Designing a nanobody against a RES domain protein

The target is a RES domain-containing protein from Bacteroidota: MILYHLDKWKYKEVWPPEGSLFADGRWNKPGQWVIYASPTISLAKLEILANESNLPVKRVCMTIEIAEKVDVFEVTQKDLPANWMEKPSPGSLIDYTKQFIESGSILMQVPSAQSYREQNYLINVRHPEFQKKVRLLDVSAEPFDIRLK

The starting nanobody, numbered sequentially along its chain like the target: QVQLQESGGGLVQAGGSLTLSCAVSGLTSSIYDFGWFRQAPGKEREFVAAITRSEFLSYYTDSVKGRFTISRDNAKNTVFLQMNSLKPEDTAVYYCAAARQVILPGQARPEKYDYWGQGTQVTVSS

Structure prediction before any mutation:
């Protein structure tokens, strides 16, 4: 499976990405080491655009390969509170990431707040098989067209 | 399978220059990182330089920064190491290596590279 992670330019030489160690996201609190990734670059860009008031400047795209047979912790919209897409997101979303990490799964599949029929993924960096199951295939510049403001 | 073949080694005086080449053949679409390593007599094999397949990232060990340049010609499946301002301390067997994943700064150890050439001798005399 191929997944894509976008990051700030200054982090182009940092692997695995460390953002979740220092900042909360919809699904994580600081210190939970996870990588947010999307199945397409377009979805990854949409997630950034939804969270940025200005056109993003200079991003890098990391192309990530996940091994074929990995356990996936699935979260579906049926499991979620009605307000899960709001900002700030409900604190109960963090509980799913806690359960995911405790489950021994390497990958959590979550609904996209930006494209309701698509999914995003969280990768557990501290998983014992991370180095064997998760490969970085590419780091490249990912420009945003000026019309995406 | 991926095969790597180095060329361009030889004897050069201090302050001189050499260009090493590495021809890459076989299943090259599986390769995402190319590196140069070197091994002096009685020493461990050490990292010199690396470049990603996309050429977006390249980096060097501190002792060669500003003197050595890694590059690729994707059309010819060839990786180069331009070595300028050579010093006697640069004397070693130089190895080309390739990996099935991107290797970033601080992680470039021999164990991360899947394929190796046979090496080419570089000797720098004073």
């Amino acid at each position: 499976m191929i997944l894509y992670h976008l990051d700030k330019w200054k982090y182009k030489e940092v692997w695995p990405p460390e953002g979740s160690l220092f900042a909360d996201g919809r699904w994580n609190k600081p210190g939970q080491w996870v990588i947010y990734a999307s199945p397409t670059i377009s979805l990854a860009k949409l997630e950034i655009l939804a969270n940025e008031s200005n056109l993003p400047v200079k991003r890098v795209c990391m192309t990530i390969e996940i091994a074929e047979k990995v356990d996936v912790f699935e979260v579906t919209q049926k499991d979620l509170p009605a307000n899960w897409m709001e900002k700030p997101s409900p604190g109960s979303l963090i509980d799913y990431t806690k359960q995911f990490i405790e489950s021994g799964s390497i990958l959590m599949q979550v609904p996209s707040a930006q494209s309701y029929r698509e999914q995003n993924y969280l990768i557990n960096v501290r998983h014992p098989e991370f180095q064997k199951k998760v490969r970085l295939l590419d780091v490249s510049a990912e420009p945003f067209d000026i019309r995406l403001k | 399978q991926v095969q790597l073949q180095e060329s361009g080694g030889g004897l050069v005086q201090a302050g001189g220059s050499l260009t090493l080449s590495c021809a890459v053949s076989g299943l090259t679409s599986s390769i995402y990182d190319f590196g140069w390593f070197r091994q002096a007599p009685g020493k461990e094999r050490e990292f010199v330089a690396a470049i990603t397949r996309s050429e977006f990232l390249s980096y060097y060990t501190d002792s060669v920064k500003g003197r050595f340049t890694i590059s690729r010609d994707n059309a010819k499946n060839t990786v180069f190491l331009q070595m300028n301002s050579l010093k006697p301390e640069d004397t070693a067997v130089y190895y080309c290596a390739a990996a099935r994943q991107v290797i970033l700064p601080g992680q470039a150890r021999p164990e991360k590279y899947d394929y190796w050439g046979q090496g080419t001798q570089v000797t720098v005399s004073s």

Every structure and outcome here is a computer prediction, not a laboratory measurement.

1. Problem: What happens when the nanobody takes phenylalanine in place of Tyr32, serine in place of Asp33, asparagine in place of Thr52 and isoleucine in place of Ser58? Solution: Predicted affinity increases, and this becomes the current lead. In CDR2, Asn52 hydrogen-bonds to target Asp138 and the backbone of Val139, where threonine had no stable contact. In CDR1, Phe32 keeps tyrosine's contact with target Leu137 and adds Asp138. Positions 33 and 58 make no lasting contact. The longer reach of asparagine's amide plausibly helps, though the changes share the credit.

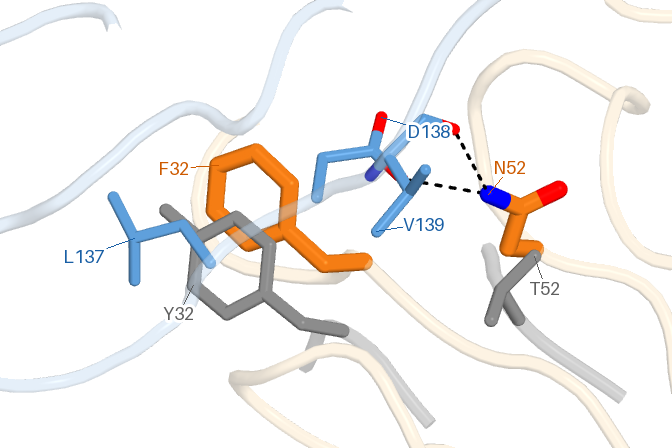
Phe32 and Asn52 with target Leu137, Asp138 and Val139, showing old side chains in gray, new ones in orange and target residues in blue. Dashes in these pictures mark polar contacts in a single prediction; some don't hold up in repeat predictions, and the text doesn't count them.

2. Problem: How does isoleucine in place of Ala108 in CDR3 fare? Solution: It ranks higher and is carried forward. Neither side chain holds on to the target, but binder Leu57 regains a contact with target Lys12, and binder Tyr59 now hydrogen-bonds to target Glu13. The benefit is presumably indirect.

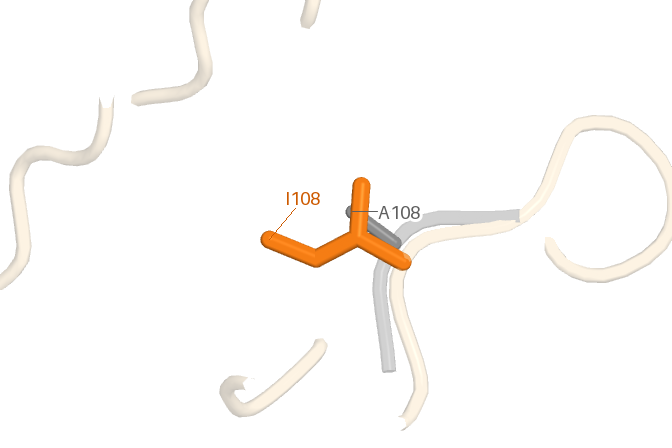
Isoleucine in place of Ala108, with no target residue close enough to draw.

3. Problem: What about phenylalanine in place of Ser29 in CDR1? Solution: It scores below the current lead, which stays. Position 29 is off the interface either way. Binder Arg53 gains a salt bridge to target Asp138, while binder Phe32 leaves target Leu137 and Asp138. That trade does not clearly explain the drop.

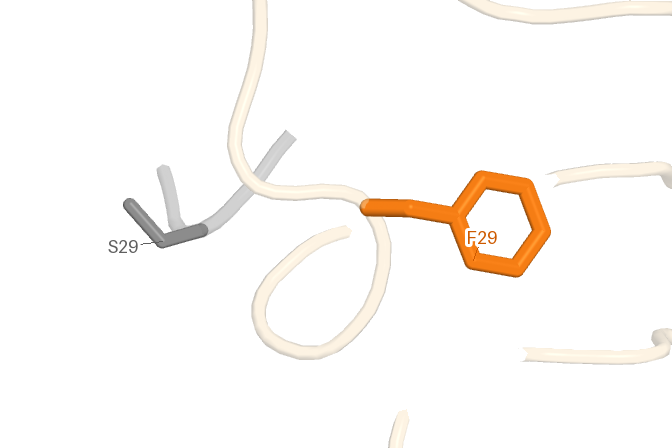
Phenylalanine in place of Ser29, with the old binder laid onto the new pose.

4. Problem: Suppose phenylalanine in place of Ser29 comes with methionine in place of Phe34 and proline in place of Ile103? Solution: The variant is inferior by the score and is set aside. None of these positions steadily touches the target. Much the same exchange of contacts appears as in round 3, suggesting that it follows Phe29.

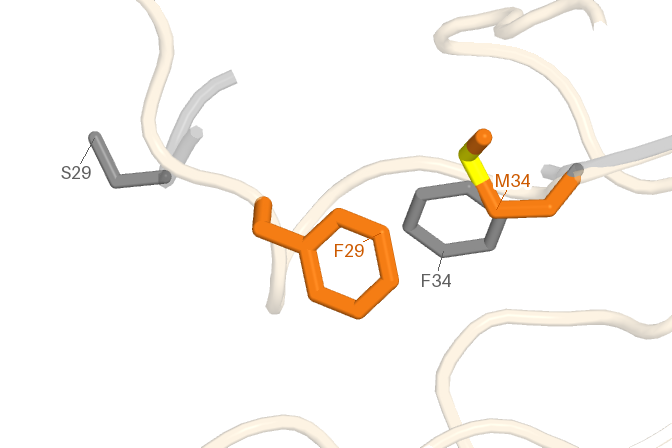
Phe29 and Met34, with the old binder laid onto the new pose.

5. Problem: What comes of tyrosine in place of Phe32, isoleucine in place of Phe56, phenylalanine in place of Leu57 and tyrosine in place of Pro105? Solution: Predicted affinity decreases, so the current lead stands. Phe56 in CDR2 lies against target Trp9, Lys12, Val60, Val139, Ser140 and Ala141, whereas isoleucine gives up Lys12, Val60 and Ala141. Phe57 adds target Glu13, Tyr105 only grazes that residue, and Tyr32 keeps the same partners. Losing the broad ring at 56 is a likely cost, though it is not tested alone.

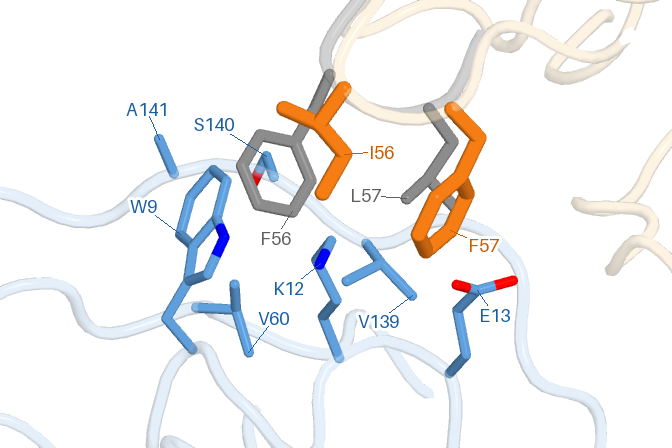
Ile56 and Phe57 beside target residues including Trp9, Lys12, Glu13 and Val139.

6. Problem: How does the design respond to phenylalanine in place of Ser29, methionine in place of Phe34, and threonine in place of both Asn52 and Ile58? Solution: It ranks far lower and is dropped. Thr52 merely brushes target Asp138 and Val139, losing asparagine's hydrogen bonds, while the other changed positions stay off the interface. Threonine may be too short here, but Phe29 already carries a penalty of its own.

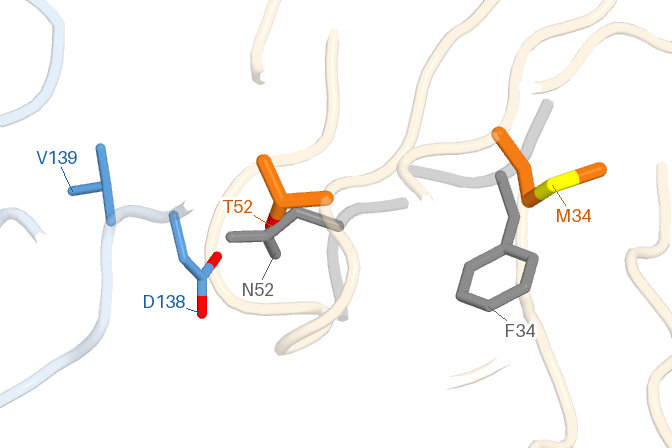
Thr52 and Met34, shown with target Asp138 and Val139.

7. Problem: What does proline in place of Ile103 do alone? Solution: It scores far below the current lead and is not kept. Neither residue at this CDR3 position makes a stable target contact, and neighboring Leu104 even gains one with target Trp15. The contacts leave the drop unexplained.

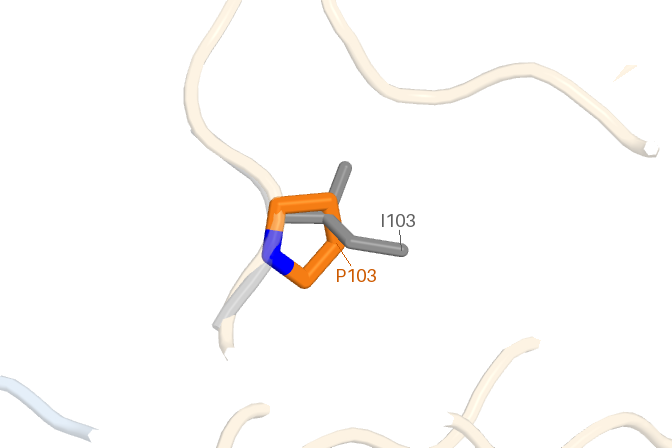
Proline in place of Ile103, with no target residue close enough to draw.

8. Problem: What follows from tyrosine in place of Phe32, aspartate in place of Asn52, and tryptophan in place of both Ser54 and Leu57? Solution: The result is far inferior by the score, and the current lead remains. No reliable binding arrangement emerges, so explanations are tentative. Asp52 could repel target Asp138, and tryptophan may crowd the spot where little Ser54 hydrogen-bonds to target Asp138 and Val139.

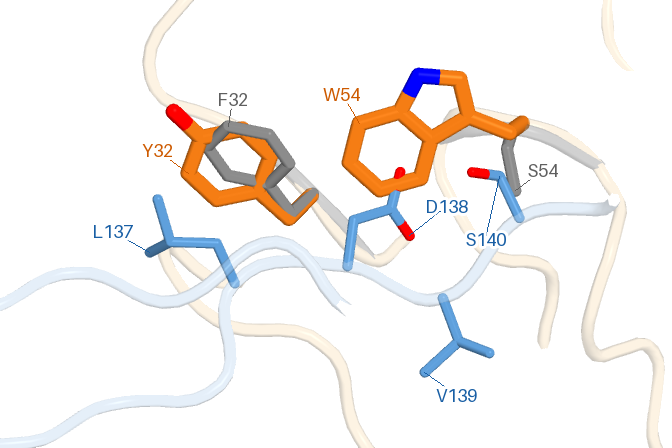
Tyr32 and Trp54 laid onto the earlier design's pose, beside target Leu137 through Ser140.

9. Problem: What about glutamate in place of Ile31, with proline in place of both Ile103 and Gly106? Solution: This ranks higher and becomes the current lead. None of these positions steadily contacts the target, but binder Arg53 settles against target Leu137 and Asp138 as binder Phe32 withdraws. Prolines may stiffen CDR3 usefully, yet Pro103 alone scores poorly, so its effect seems to depend on the accompanying changes.

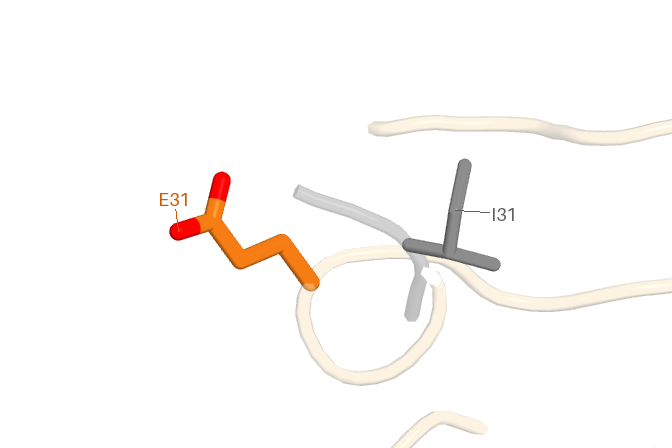
Glutamate in place of Ile31, with no target residue close enough to draw.

10. Problem: What happens with glycine in place of Ser33, tyrosine in place of Arg53, leucine in place of Ser54 and methionine in place of Phe56? Solution: Predicted affinity decreases sharply, and the changes are discarded. The model cannot place this binder with confidence. Leucine lacks serine's hydroxyl for bonding near target Asp138, and methionine lacks the ring that covers target Trp9 and Val60. Either might contribute.

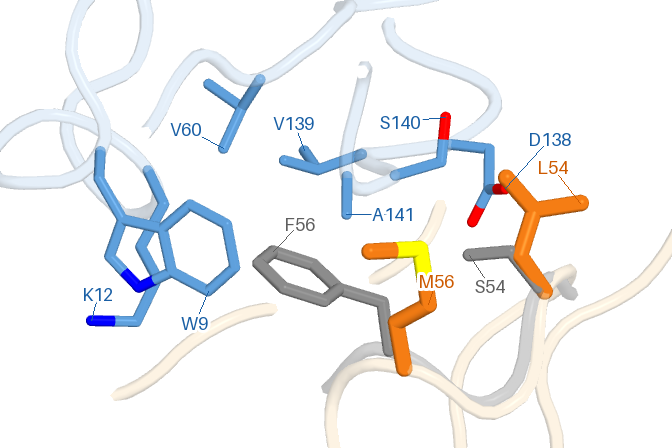
Met56 and Leu54 laid onto the earlier design's pose, near target Trp9, Val60, Asp138 and Val139.

11. Problem: How do threonine in place of Ser54, tyrosine in place of Leu57, histidine in place of Gln101 and leucine in place of Val102 fare? Solution: They score far below the current lead, which is retained. Their pose is uncertain. In the lead, Val102 pairs backbone to backbone with target Leu136 and nestles against that strand. Extra bulk there or at position 54 could spoil a close fit.

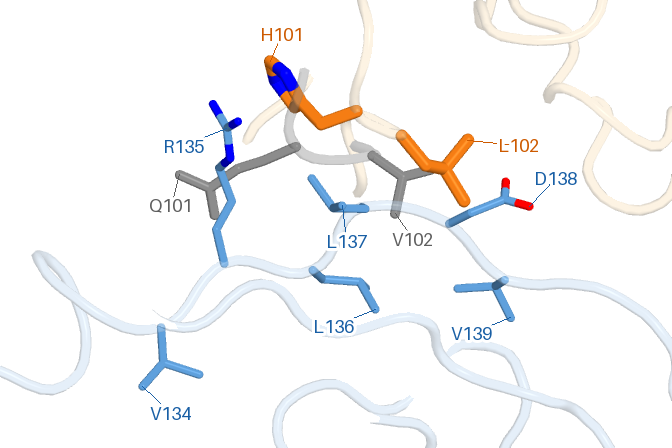
Leu102 and His101 beside target Val134 through Val139.

12. Problem: What does tryptophan in place of Gln101 do by itself? Solution: It ranks lower and is left behind. The ring keeps glutamine's contact with target Arg135 and adds Leu137, but binder Pro105 loses target Glu13. The larger side chain may nudge CDR3 out of position.

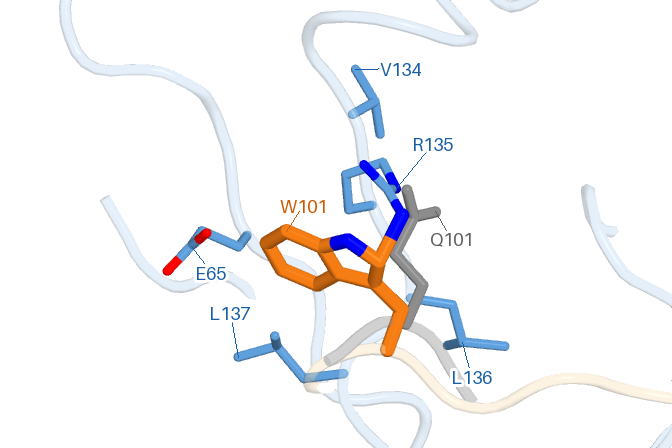
Tryptophan in place of Gln101, near target Glu65, Arg135 and Leu137.

13. Problem: What comes of lysine in place of Arg53, tyrosine in place of Ser54 and serine in place of Pro105? Solution: The variant is far inferior by the score and goes no further. There is no trustworthy pose to inspect. Lysine preserves the charge at 53, but tyrosine may not fit against target Ser140, and serine removes the ring resting on target Glu13.

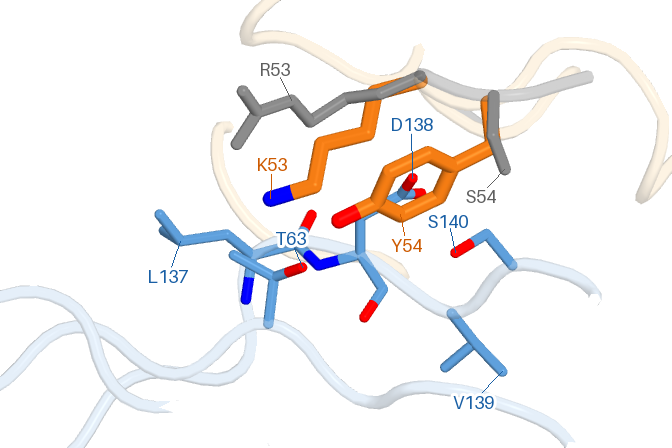
Tyr54 and Lys53 laid onto the earlier design's pose, near target Leu137 through Ser140.

14. Problem: What about arginine in place of Leu104 in CDR3? Solution: Predicted affinity decreases steeply, so leucine stays. Leucine rests on target Glu13. Arginine forms no salt bridge there, instead lying against target Trp15 and hydrogen-bonding to its backbone. Binder Val102 loses its packing on target Leu137, and Pro105 leaves Glu13, suggesting that the new bond costs the loop its fit.

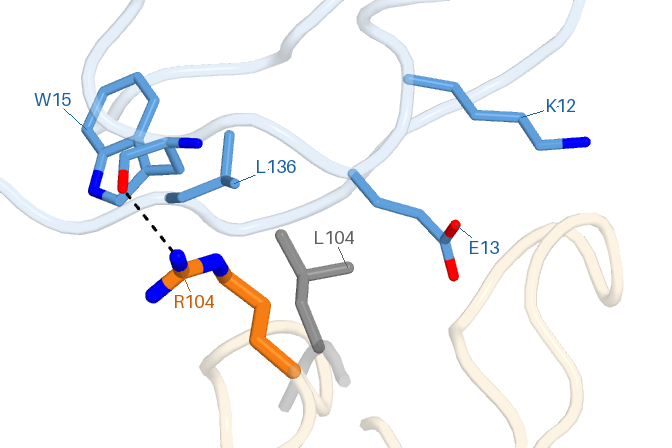
Arginine in place of Leu104, near target Lys12, Glu13, Trp15 and Leu136.

15. Problem: What follows from valine in place of Asn52, tyrosine in place of Ser54 and isoleucine in place of Phe56? Solution: This ranks far lower, leaving the current lead in place. No dependable pose is found. The changes remove the amide and small hydroxyl side chain that bond around target Asp138, along with the ring beside target Trp9, so several losses probably combine.

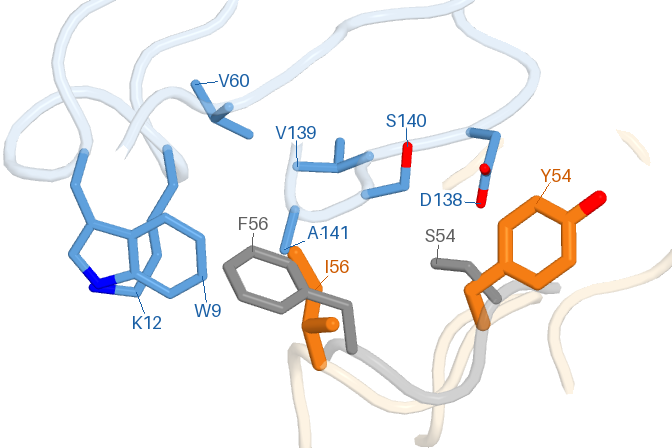
Ile56 and Tyr54 near target Trp9, Val60, Asp138 and Val139.

The best design overall comes from round 9, carrying the changes of rounds 1 and 2 as well. It scores far above the start, with a confidently predicted interface: QVQLQESGGGLVQAGGSLTLSCAVSGLTSSEFSFGWFRQAPGKEREFVAAINRSEFLIYYTDSVKGRFTISRDNAKNTVFLQMNSLKPEDTAVYYCAAARQVPLPPQIRPEKYDYWGQGTQVTVSS

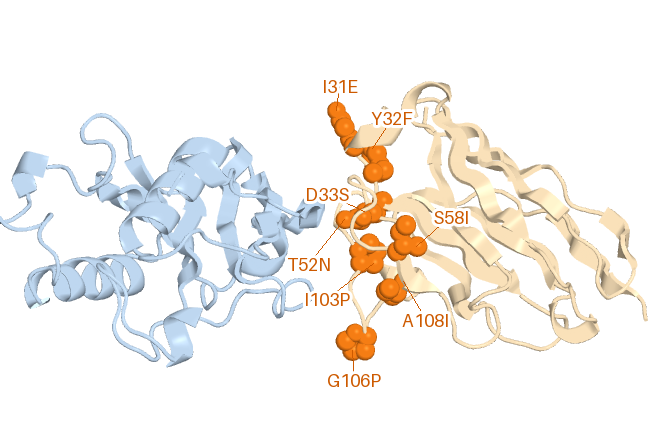
The final complex, with the target in pale blue, the binder in pale orange and side chains that differ from the start as orange spheres.

The predictions favor a binder that grips the target's strand from Arg135 to Ala141 and reaches the loop around Glu13. In CDR2, they favor asparagine at 52 and small, polar serine at 54 for hydrogen bonds to target Asp138 and Val139, with Arg53 alongside. Position 56 suits an aromatic ring spanning target Trp9, Val60 and Ala141. This evidence comes from grouped changes, so individual contributions remain uncertain. Binder Leu57 and Tyr59 meet target Lys12 and Glu13, respectively.

In CDR3, the favored design has Arg100 forming a salt bridge with target Glu65, Gln101 against Arg135, compact Val102 along Leu136, and nonpolar Leu104 and Pro105 on Glu13. The predictions argue against larger side chains at 54, tryptophan at 101, arginine at 104, phenylalanine at 29, and proline at 103 without its round 9 companions.